Designing a nanobody against 7-carboxy-7-deazaguanine synthase

The target is 7-carboxy-7-deazaguanine synthase from Mucispirillum: MKINISEVFYSTQGEGKYIGTAQVFIRLSQCPFSCPYCDTDIQDKEYFKINNKQYNNPVSAEELSEIVLKEFGVGDNFHSYSITGGEPLIHYDFVKKLAYLLKNKSKAKLFLETSGLITKYFQELDNIFDIMSIDIKTHSEKVLKKLPVLLDVLSSLEHSDYYLKLLLPKENAKEIIDYTAQELNKYNIKNIIIQPVDSIIAKDTIDYLYNMYYSKNIEARIIPQTHKILAIP

The starting nanobody, numbered sequentially along its chain: QVQLQESGGGLVQAGGSLRLSCAASGITVSSNVLAWYRQTPGKQRERIAIILSSGSTNYVDSVKGRFTISRDDAKNTMYLQMNSLIPEDTAVYYCNLARLGDLDVDEFWGRGTQVTVSS

Predicted complex (target, then binder):
Amino acid sequence: MKINISEVFYSTQGEGKYIGTAQVFIRLSQCPFSCPYCDTDIQDKEYFKINNKQYNNPVSAEELSEIVLKEFGVGDNFHSYSITGGEPLIHYDFVKKLAYLLKNKSKAKLFLETSGLITKYFQELDNIFDIMSIDIKTHSEKVLKKLPVLLDVLSSLEHSDYYLKLLLPKENAKEIIDYTAQELNKYNIKNIIIQPVDSIIAKDTIDYLYNMYYSKNIEARIIPQTHKILAIP
Amino acid sequence: QVQLQESGGGLVQAGGSLRLSCAASGITVSSNVLAWYRQTPGKQRERIAIILSSGSTNYVDSVKGRFTISRDDAKNTMYLQMNSLIPEDTAVYYCNLARLGDLDVDEFWGRGTQVTVSS
């Protein structure tokens, strides 16, 4: 199985619980979702580059693991490989094989970034990835109402250090906060990362979210995207 | 002890051809990642061709269609066929082998061979 790679690069994690962490990002092409906040280049390309070195697309998981290990090594100066995309879980068999190959040859951790909209693989992923950043998407009521399915699966996981990242828009923020606080409480999930869309959040919304989440014994942290502030990828 | 030995360099007229060889000892070429680099004075060493363990190859644009990387597993040797040479190809050429071990990546380098393309 071969897939197209959008980009591979060494940088600082600018989002979520592991903000500021040195990572090798492996961005897979393609996403089936049309999220309005998405600013990621996920287009198919004939090749991808690492430090001006060109590699042809598509690649197998074996080929990509060799490239990544040759170019970046085994974690001497970075914490983790971040498998991201588009939506990496549309390539689940590739992702699983790539993660296995890297894990067997590297001391770096495995980190997954995913939309949370594909839920059927999390039991297996829990045994593969050390860390999972899982979005709560809010761009439609229909999408948001899928949250209970996601939380049900996540509440049974035992091994990975997963965290939920809520992409909070200005519109309907309080309704989204109310709903997510209720659902997280139902599934006994005690932590949430709030990422304001466009890094903009009003003070009264901040006060509201802290009051709502803490009233349900949920620790909320507001973490904006820092790589946009630093003008890094 | 791992050693890589380049050969086949020298002086050639523009439009000519050379074939570089990199003989490996103490390690096999068949299961490893192999590459050719070149360096001109005052510039950084540039990777110009790579061959993955699968046999897949990649080239920098300046050599595509003119240079071909290959390996012969039975001879434990990597090659660079260089055709349609131009003066800008004048450089020291290095072979490189990357072994992807357990929790380690070892890189091995040859000593280099000079290629000089006269106009």

All structures and binding outcomes here are computational predictions, not measurements.

1. What happens when the binder takes p.Leu52Lys in CDR2, with p.Asn96Gly and p.Gly101Arg in CDR3? Predicted binding is far weaker than for the starting design, which remains the reference. Leu52 rests against the target's helical Glu63 and Ile67, while Asn96 hydrogen-bonds to target Lys70. Lysine might suit Glu63 but may sit poorly beside nonpolar Ile67, and glycine has no side chain to reach Lys70.

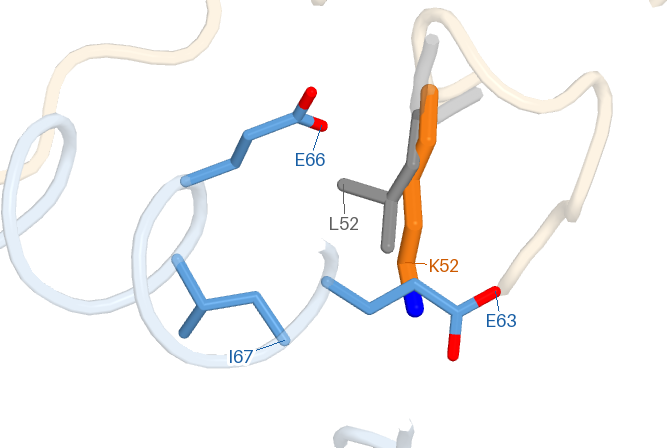
The p.Leu52Lys swap is laid onto the reference pose, with the old side chain gray, the new one orange, and target Glu63, Glu66 and Ile67 blue. Throughout, dashed lines are the polar contacts of just the one model drawn; the description keeps to bonds found in a majority of the models.

2. How do p.Ser53Ala in CDR2 and p.Asp104Asn in CDR3 fare? They weaken predicted binding greatly. Binder Ser53 hydrogen-bonds to target Glu66 through both backbone and side chain, whereas Asp104 only grazes the target. The missing hydroxyl is the likelier cause, though neither swap is tested alone.

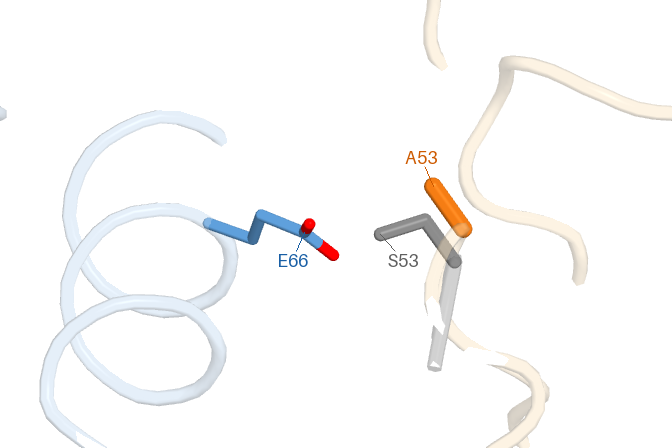
The p.Ser53Ala swap appears beside target Glu66.

3. What about p.Val33Ile in CDR1 with p.Leu100Ile in CDR3? Predicted binding is stronger, and this variant becomes the reference. Ile33 keeps valine's contacts with target Glu66 and Lys70. Ile100 still meets target Glu66 and Leu69, trading a backbone hydrogen bond to Lys105 for packing against it. Binder Asp102 gains a salt bridge to that lysine, while Asn96 loses its bond to target Lys70. One or both isoleucines may fit the helix more closely.

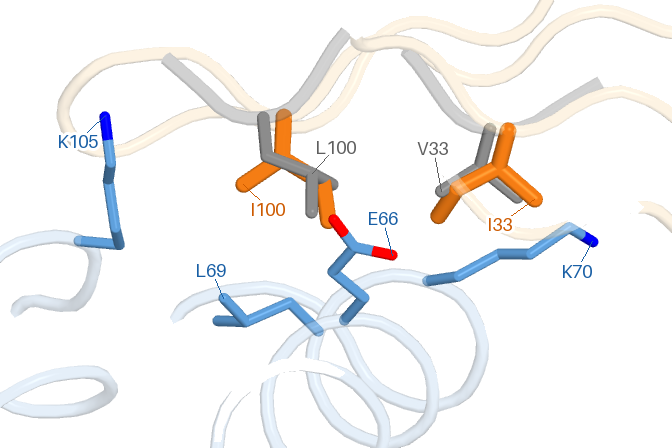
The p.Leu100Ile and p.Val33Ile swaps appear with target Glu66, Leu69, Lys70 and Lys105.

4. Where do p.Ser54His in CDR2 and p.Ala98Gly in CDR3 lead? To much weaker predicted binding. The binder's Ser54 hydrogen-bonds to target Glu63, and its Ala98 lies against target Lys70. Histidine may crowd the first site, while glycine removes a methyl group from the second.

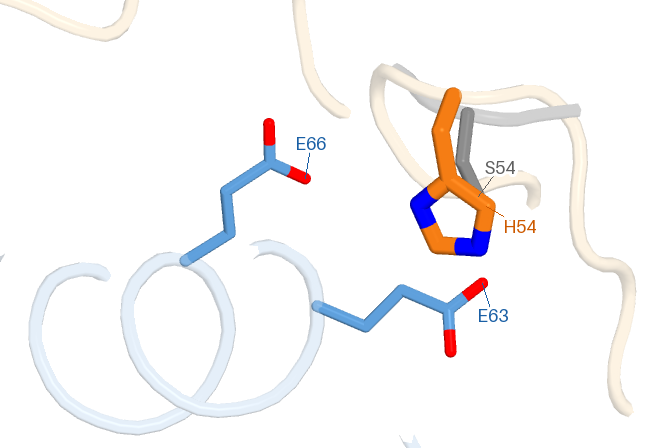
On the reference pose, p.Ser54His is drawn with target Glu63 and Glu66.

5. Suppose CDR2 takes p.Ile50Leu, p.Ser56Glu and p.Asn58Gln together? Binding is predicted to be far weaker. Binder Ser56 hydrogen-bonds to target Glu63, so a glutamate there could be repelled. The other swaps may disturb Ile50's fit against target Lys70 and Asn58's hydrogen bonds to target Asn56.

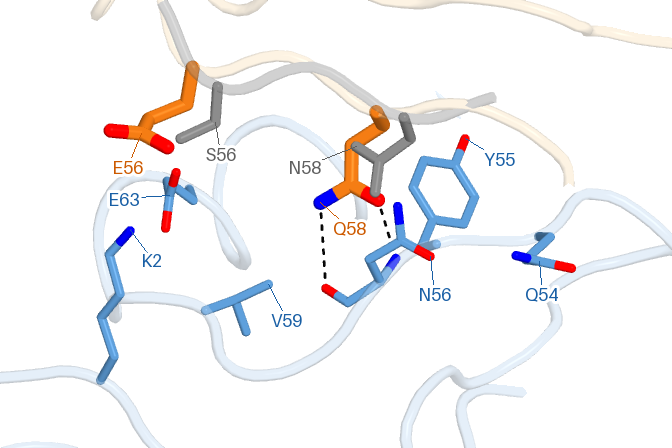
The p.Asn58Gln and p.Ser56Glu swaps appear with target Tyr55, Asn56 and Glu63.

6. What follows from p.Asn58Ile in CDR2 and p.Leu103Glu in CDR3? Predicted binding weakens sharply. Isoleucine cannot make Asn58's side-chain hydrogen bonds to target Asn56. Binder Leu103 lies along the target's loop residues Ser106 and Lys107, where nonpolar bulk may matter more than a complementary charge.

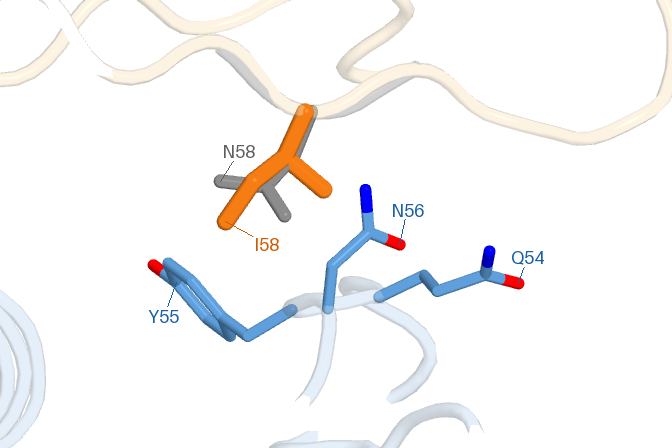
Target Gln54, Tyr55 and Asn56 accompany p.Asn58Ile, overlaid on the reference pose.

7. And p.Ile50Val and p.Ser56Arg in CDR2, with p.Leu103Gly in CDR3? This variant also has far weaker predicted binding. Valine shortens the side chain that meets target Lys70, and glycine removes the one that meets Ser106 and Lys107. Arginine could attract target Glu63 but may be too long for serine's place.

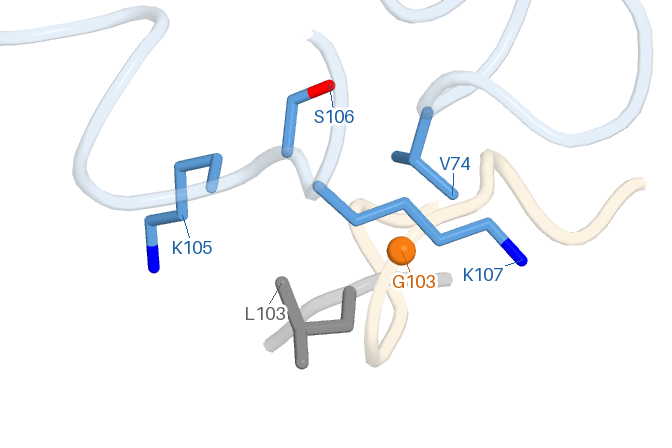
The reference pose carries p.Leu103Gly, with target Lys105, Ser106 and Lys107.

8. How does the binder respond to p.Asn58Pro in CDR2, plus p.Leu103Phe and p.Asp104Thr in CDR3? Its predicted binding strengthens, making this the new reference. Phe103 keeps leucine's backbone hydrogen bond to target Lys105 and spreads its packing across Asn104 through Lys107, a plausible source of the gain. Pro58 still touches target Tyr55 and Asn56 but gives up asparagine's hydrogen bonds, and Thr104 stays peripheral. Elsewhere, the backbone of binder Tyr59 gains a bond to target Gln54, while binder Ser56 loses its bond to Glu63 and Ile100 its packing against Lys105.

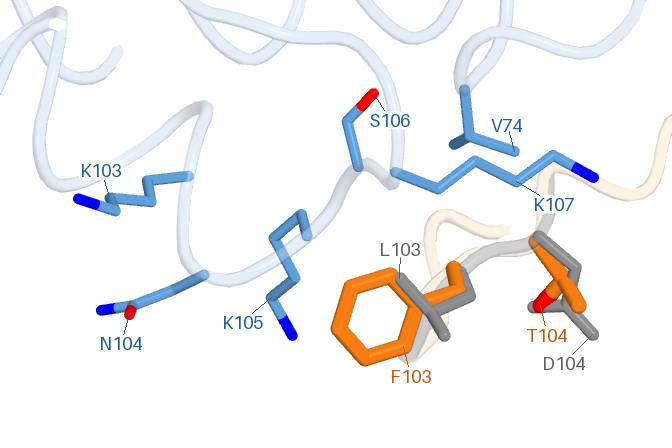
The p.Leu103Phe and p.Asp104Thr swaps appear with target Val74 and Asn104 through Lys107.

9. What comes of p.Ser56Thr in CDR2, with p.Phe103Tyr and p.Val105Pro in CDR3? Much weaker binding is predicted. Binder Ser56 and Val105 only brush the target in the reference, so their contacts explain little. Proline may bend CDR3 unfavorably, or tyrosine's hydroxyl may fit poorly where Phe103 covers the target loop.

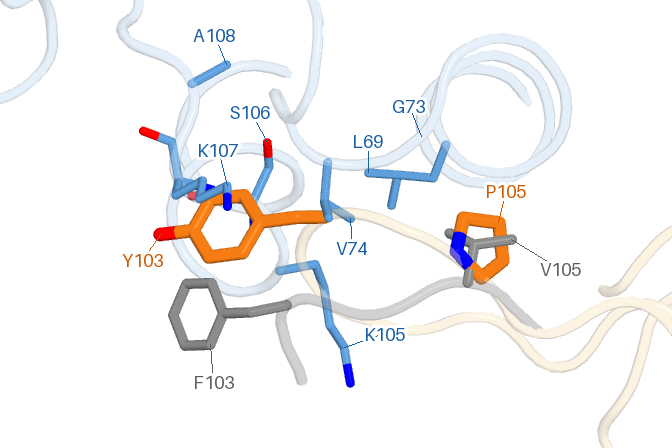
Overlaid on the reference pose, p.Phe103Tyr and p.Val105Pro appear with target Leu69, Val74 and Lys105 through Lys107.

10. What if three CDR3 neighbors change, through p.Gly101Asp, p.Asp102Ser and p.Phe103Val? Predicted binding is far weaker. Serine cannot keep Asp102's salt bridge to target Lys105, and valine offers less packing surface than phenylalanine. An acid at binder position 101, where glycine hardly reaches Lys105, apparently does not compensate.

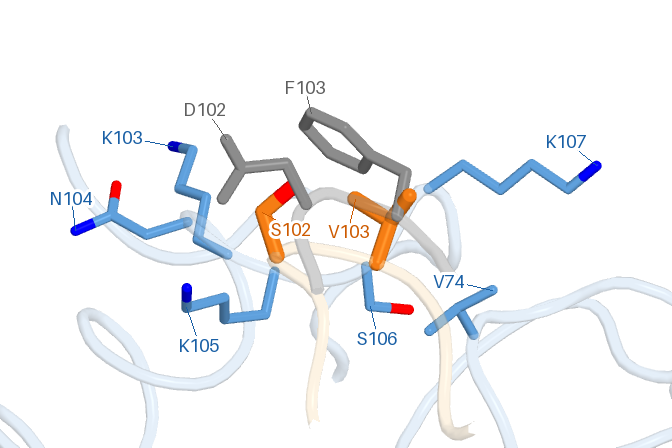
The p.Phe103Val and p.Asp102Ser swaps are set on the reference pose with target Asn104 through Lys107.

11. What does restoring starting residues in CDR1 and CDR3 do, through p.Ile33Val, p.Ile100Leu and p.Thr104Asp? It leaves predicted binding much weaker. Between them, the isoleucines cover target Glu66, Leu69 and Lys70, while Thr104 makes little contact. This supports the isoleucine pair, although the contacts do not explain so large a loss.

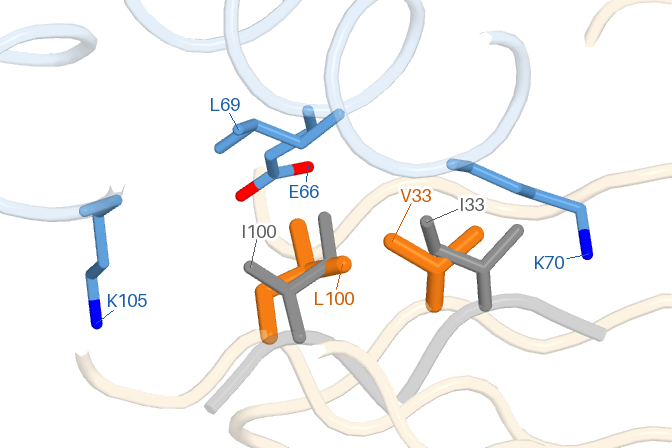
Target Glu66, Leu69, Lys70 and Lys105 are drawn with p.Ile100Leu and p.Ile33Val.

12. How about p.Ser53Asp in CDR2 and p.Ile100Tyr in CDR3? The pair greatly weakens predicted binding. Both binder positions contact target Glu66. Aspartate puts a like charge where serine donates a hydrogen bond, and tyrosine may be too bulky for isoleucine's place beside target Leu69.

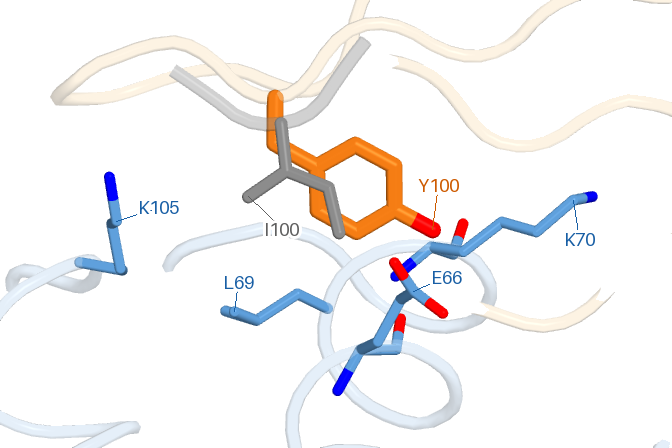
On the reference pose, p.Ile100Tyr appears with target Glu66, Leu69, Lys70 and Lys105.

13. Which way do p.Pro58Asn in CDR2 and p.Gly101Leu in CDR3 move things? Predicted binding is weaker. Asn58 replaces proline's packing against target Asn56 with a hydrogen bond, and binder Ser56 regains its bond to target Glu63. However, Leu101 finds no lasting contact, and the binder loses both Tyr59's bond to target Gln54 and Asp102's salt bridge to target Lys105. Glycine may allow a loop shape that leucine resists.

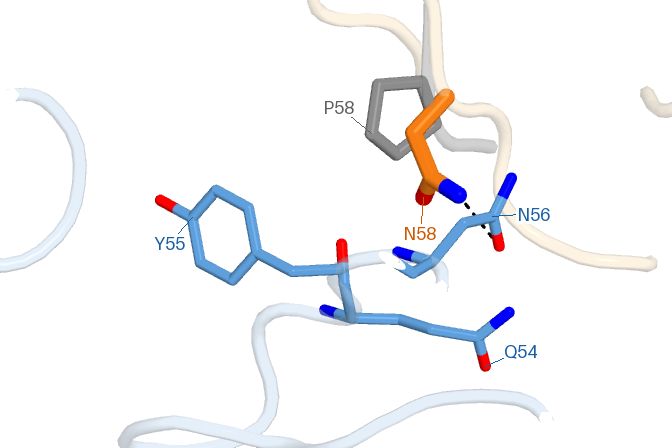
The p.Pro58Asn swap appears with target Gln54, Tyr55 and Asn56.

14. What if p.Pro58Asn is paired with p.Leu52Phe, also in CDR2? Now predicted binding is stronger, and the variant becomes the reference. Where Leu52 meets only target Ile67, Phe52 covers Glu63, Glu66 and Ile67. Asn58 keeps proline's packing and bonds to the backbone of target Asn56. Binder Tyr37, Ser56 and Tyr59 gain hydrogen bonds to target Lys70, Glu63 and Asn56, respectively, while binder Arg47 and Ser54 lose theirs to Tyr55 and Glu63. Since p.Pro58Asn also occurs in a weaker variant, the broader ring is the likelier contributor, though it is never tested alone.

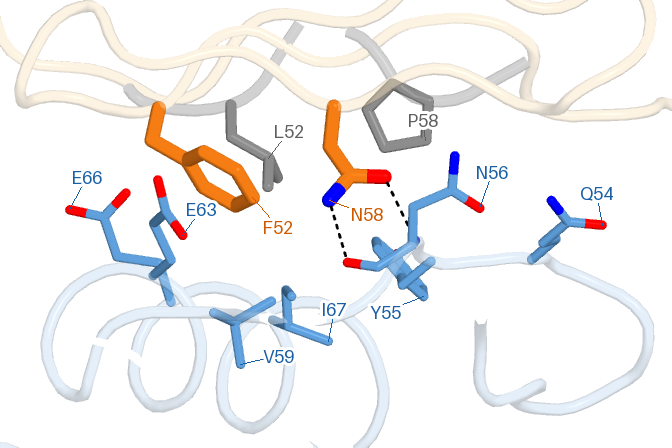
The p.Pro58Asn and p.Leu52Phe swaps appear with target Tyr55, Asn56, Glu63, Glu66 and Ile67.

15. What is the effect of p.Phe52Tyr in CDR2, with p.Ile100Asp and p.Gly101Leu in CDR3? Predicted binding becomes far weaker. Binder Ile100 nestles against target Glu66, Leu69 and Lys105, so aspartate probably sacrifices nonpolar contact and repels Glu66. Tyrosine's hydroxyl against the target helix, or the loss of glycine's flexibility, could also contribute.

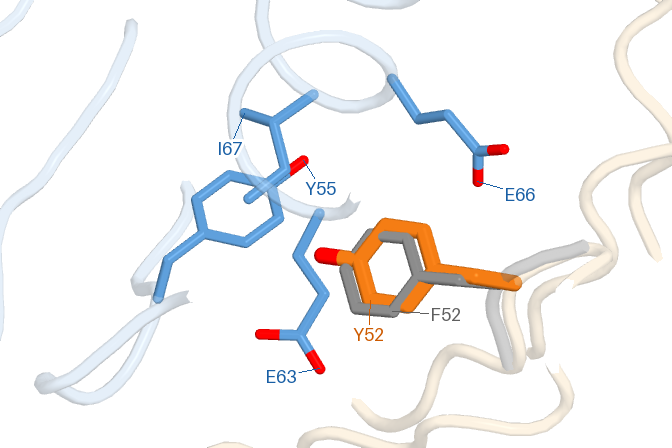
The reference pose carries p.Phe52Tyr, with target Tyr55, Glu63, Glu66 and Ile67.

16. How do p.Ile33Thr in CDR1 and p.Ser56Arg in CDR2 compare with the reference? They give much weaker predicted binding. Threonine is smaller and more polar than the isoleucine lying against target Glu66 and Lys70. Arginine may again be unable to replace serine's short hydrogen-bonding reach to target Glu63, but either swap could be responsible.

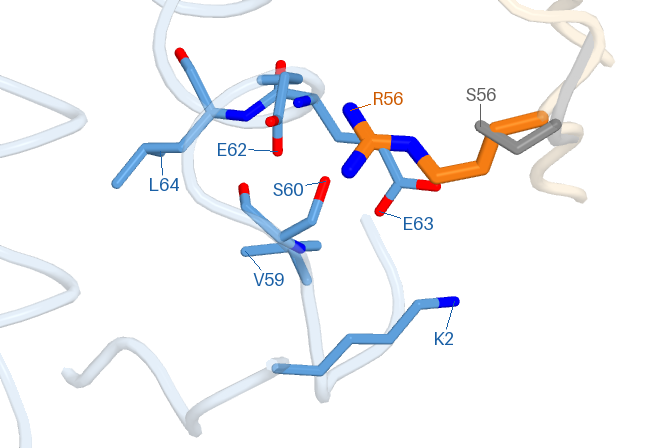
Laid onto the reference pose, p.Ser56Arg appears with target Val59, Glu62 and Glu63.

The best design is variant 14, which carries p.Val33Ile, p.Leu52Phe, p.Leu100Ile, p.Leu103Phe and p.Asp104Thr and has far stronger predicted binding than the start: QVQLQESGGGLVQAGGSLRLSCAASGITVSSNILAWYRQTPGKQRERIAIIFSSGSTNYVDSVKGRFTISRDDAKNTMYLQMNSLIPEDTAVYYCNLARIGDFTVDEFWGRGTQVTVSS

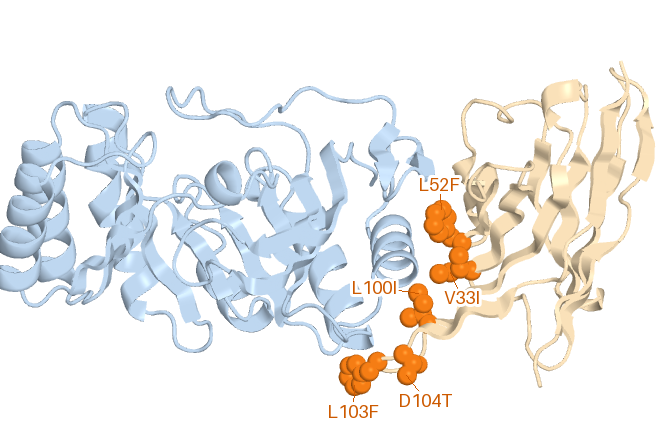
The final complex shows the target in pale blue and the binder in pale orange, with side chains that differ from the start as orange spheres.

So what does this target want from a binder? Although its helix from Glu63 to Lys70 is rich in charge, the predictions favor covering it with nonpolar side chains: binder Ile33, Ile50, Phe52, Ala98 and Ile100. Small hydrogen-bond donors, Ser53 and Ser56, meet the target's glutamates, while binder Tyr37, Asn96 and Glu107 provide polar partners for target Lys70. On one flank, binder Phe103 lies along target Lys105 through Lys107. On the other, binder Arg47, Asn58 and Tyr59 engage the strand from Gln54 to Asn56, with proline also tolerated at position 58.

The predictions disfavor variants that put acids at binder positions 53, 56 or 100, near the target's glutamates, as well as those that enlarge the CDR2 serines, shrink residue 103 or replace Gly101. Because every swap comes with others, these preferences remain inferences from combinations.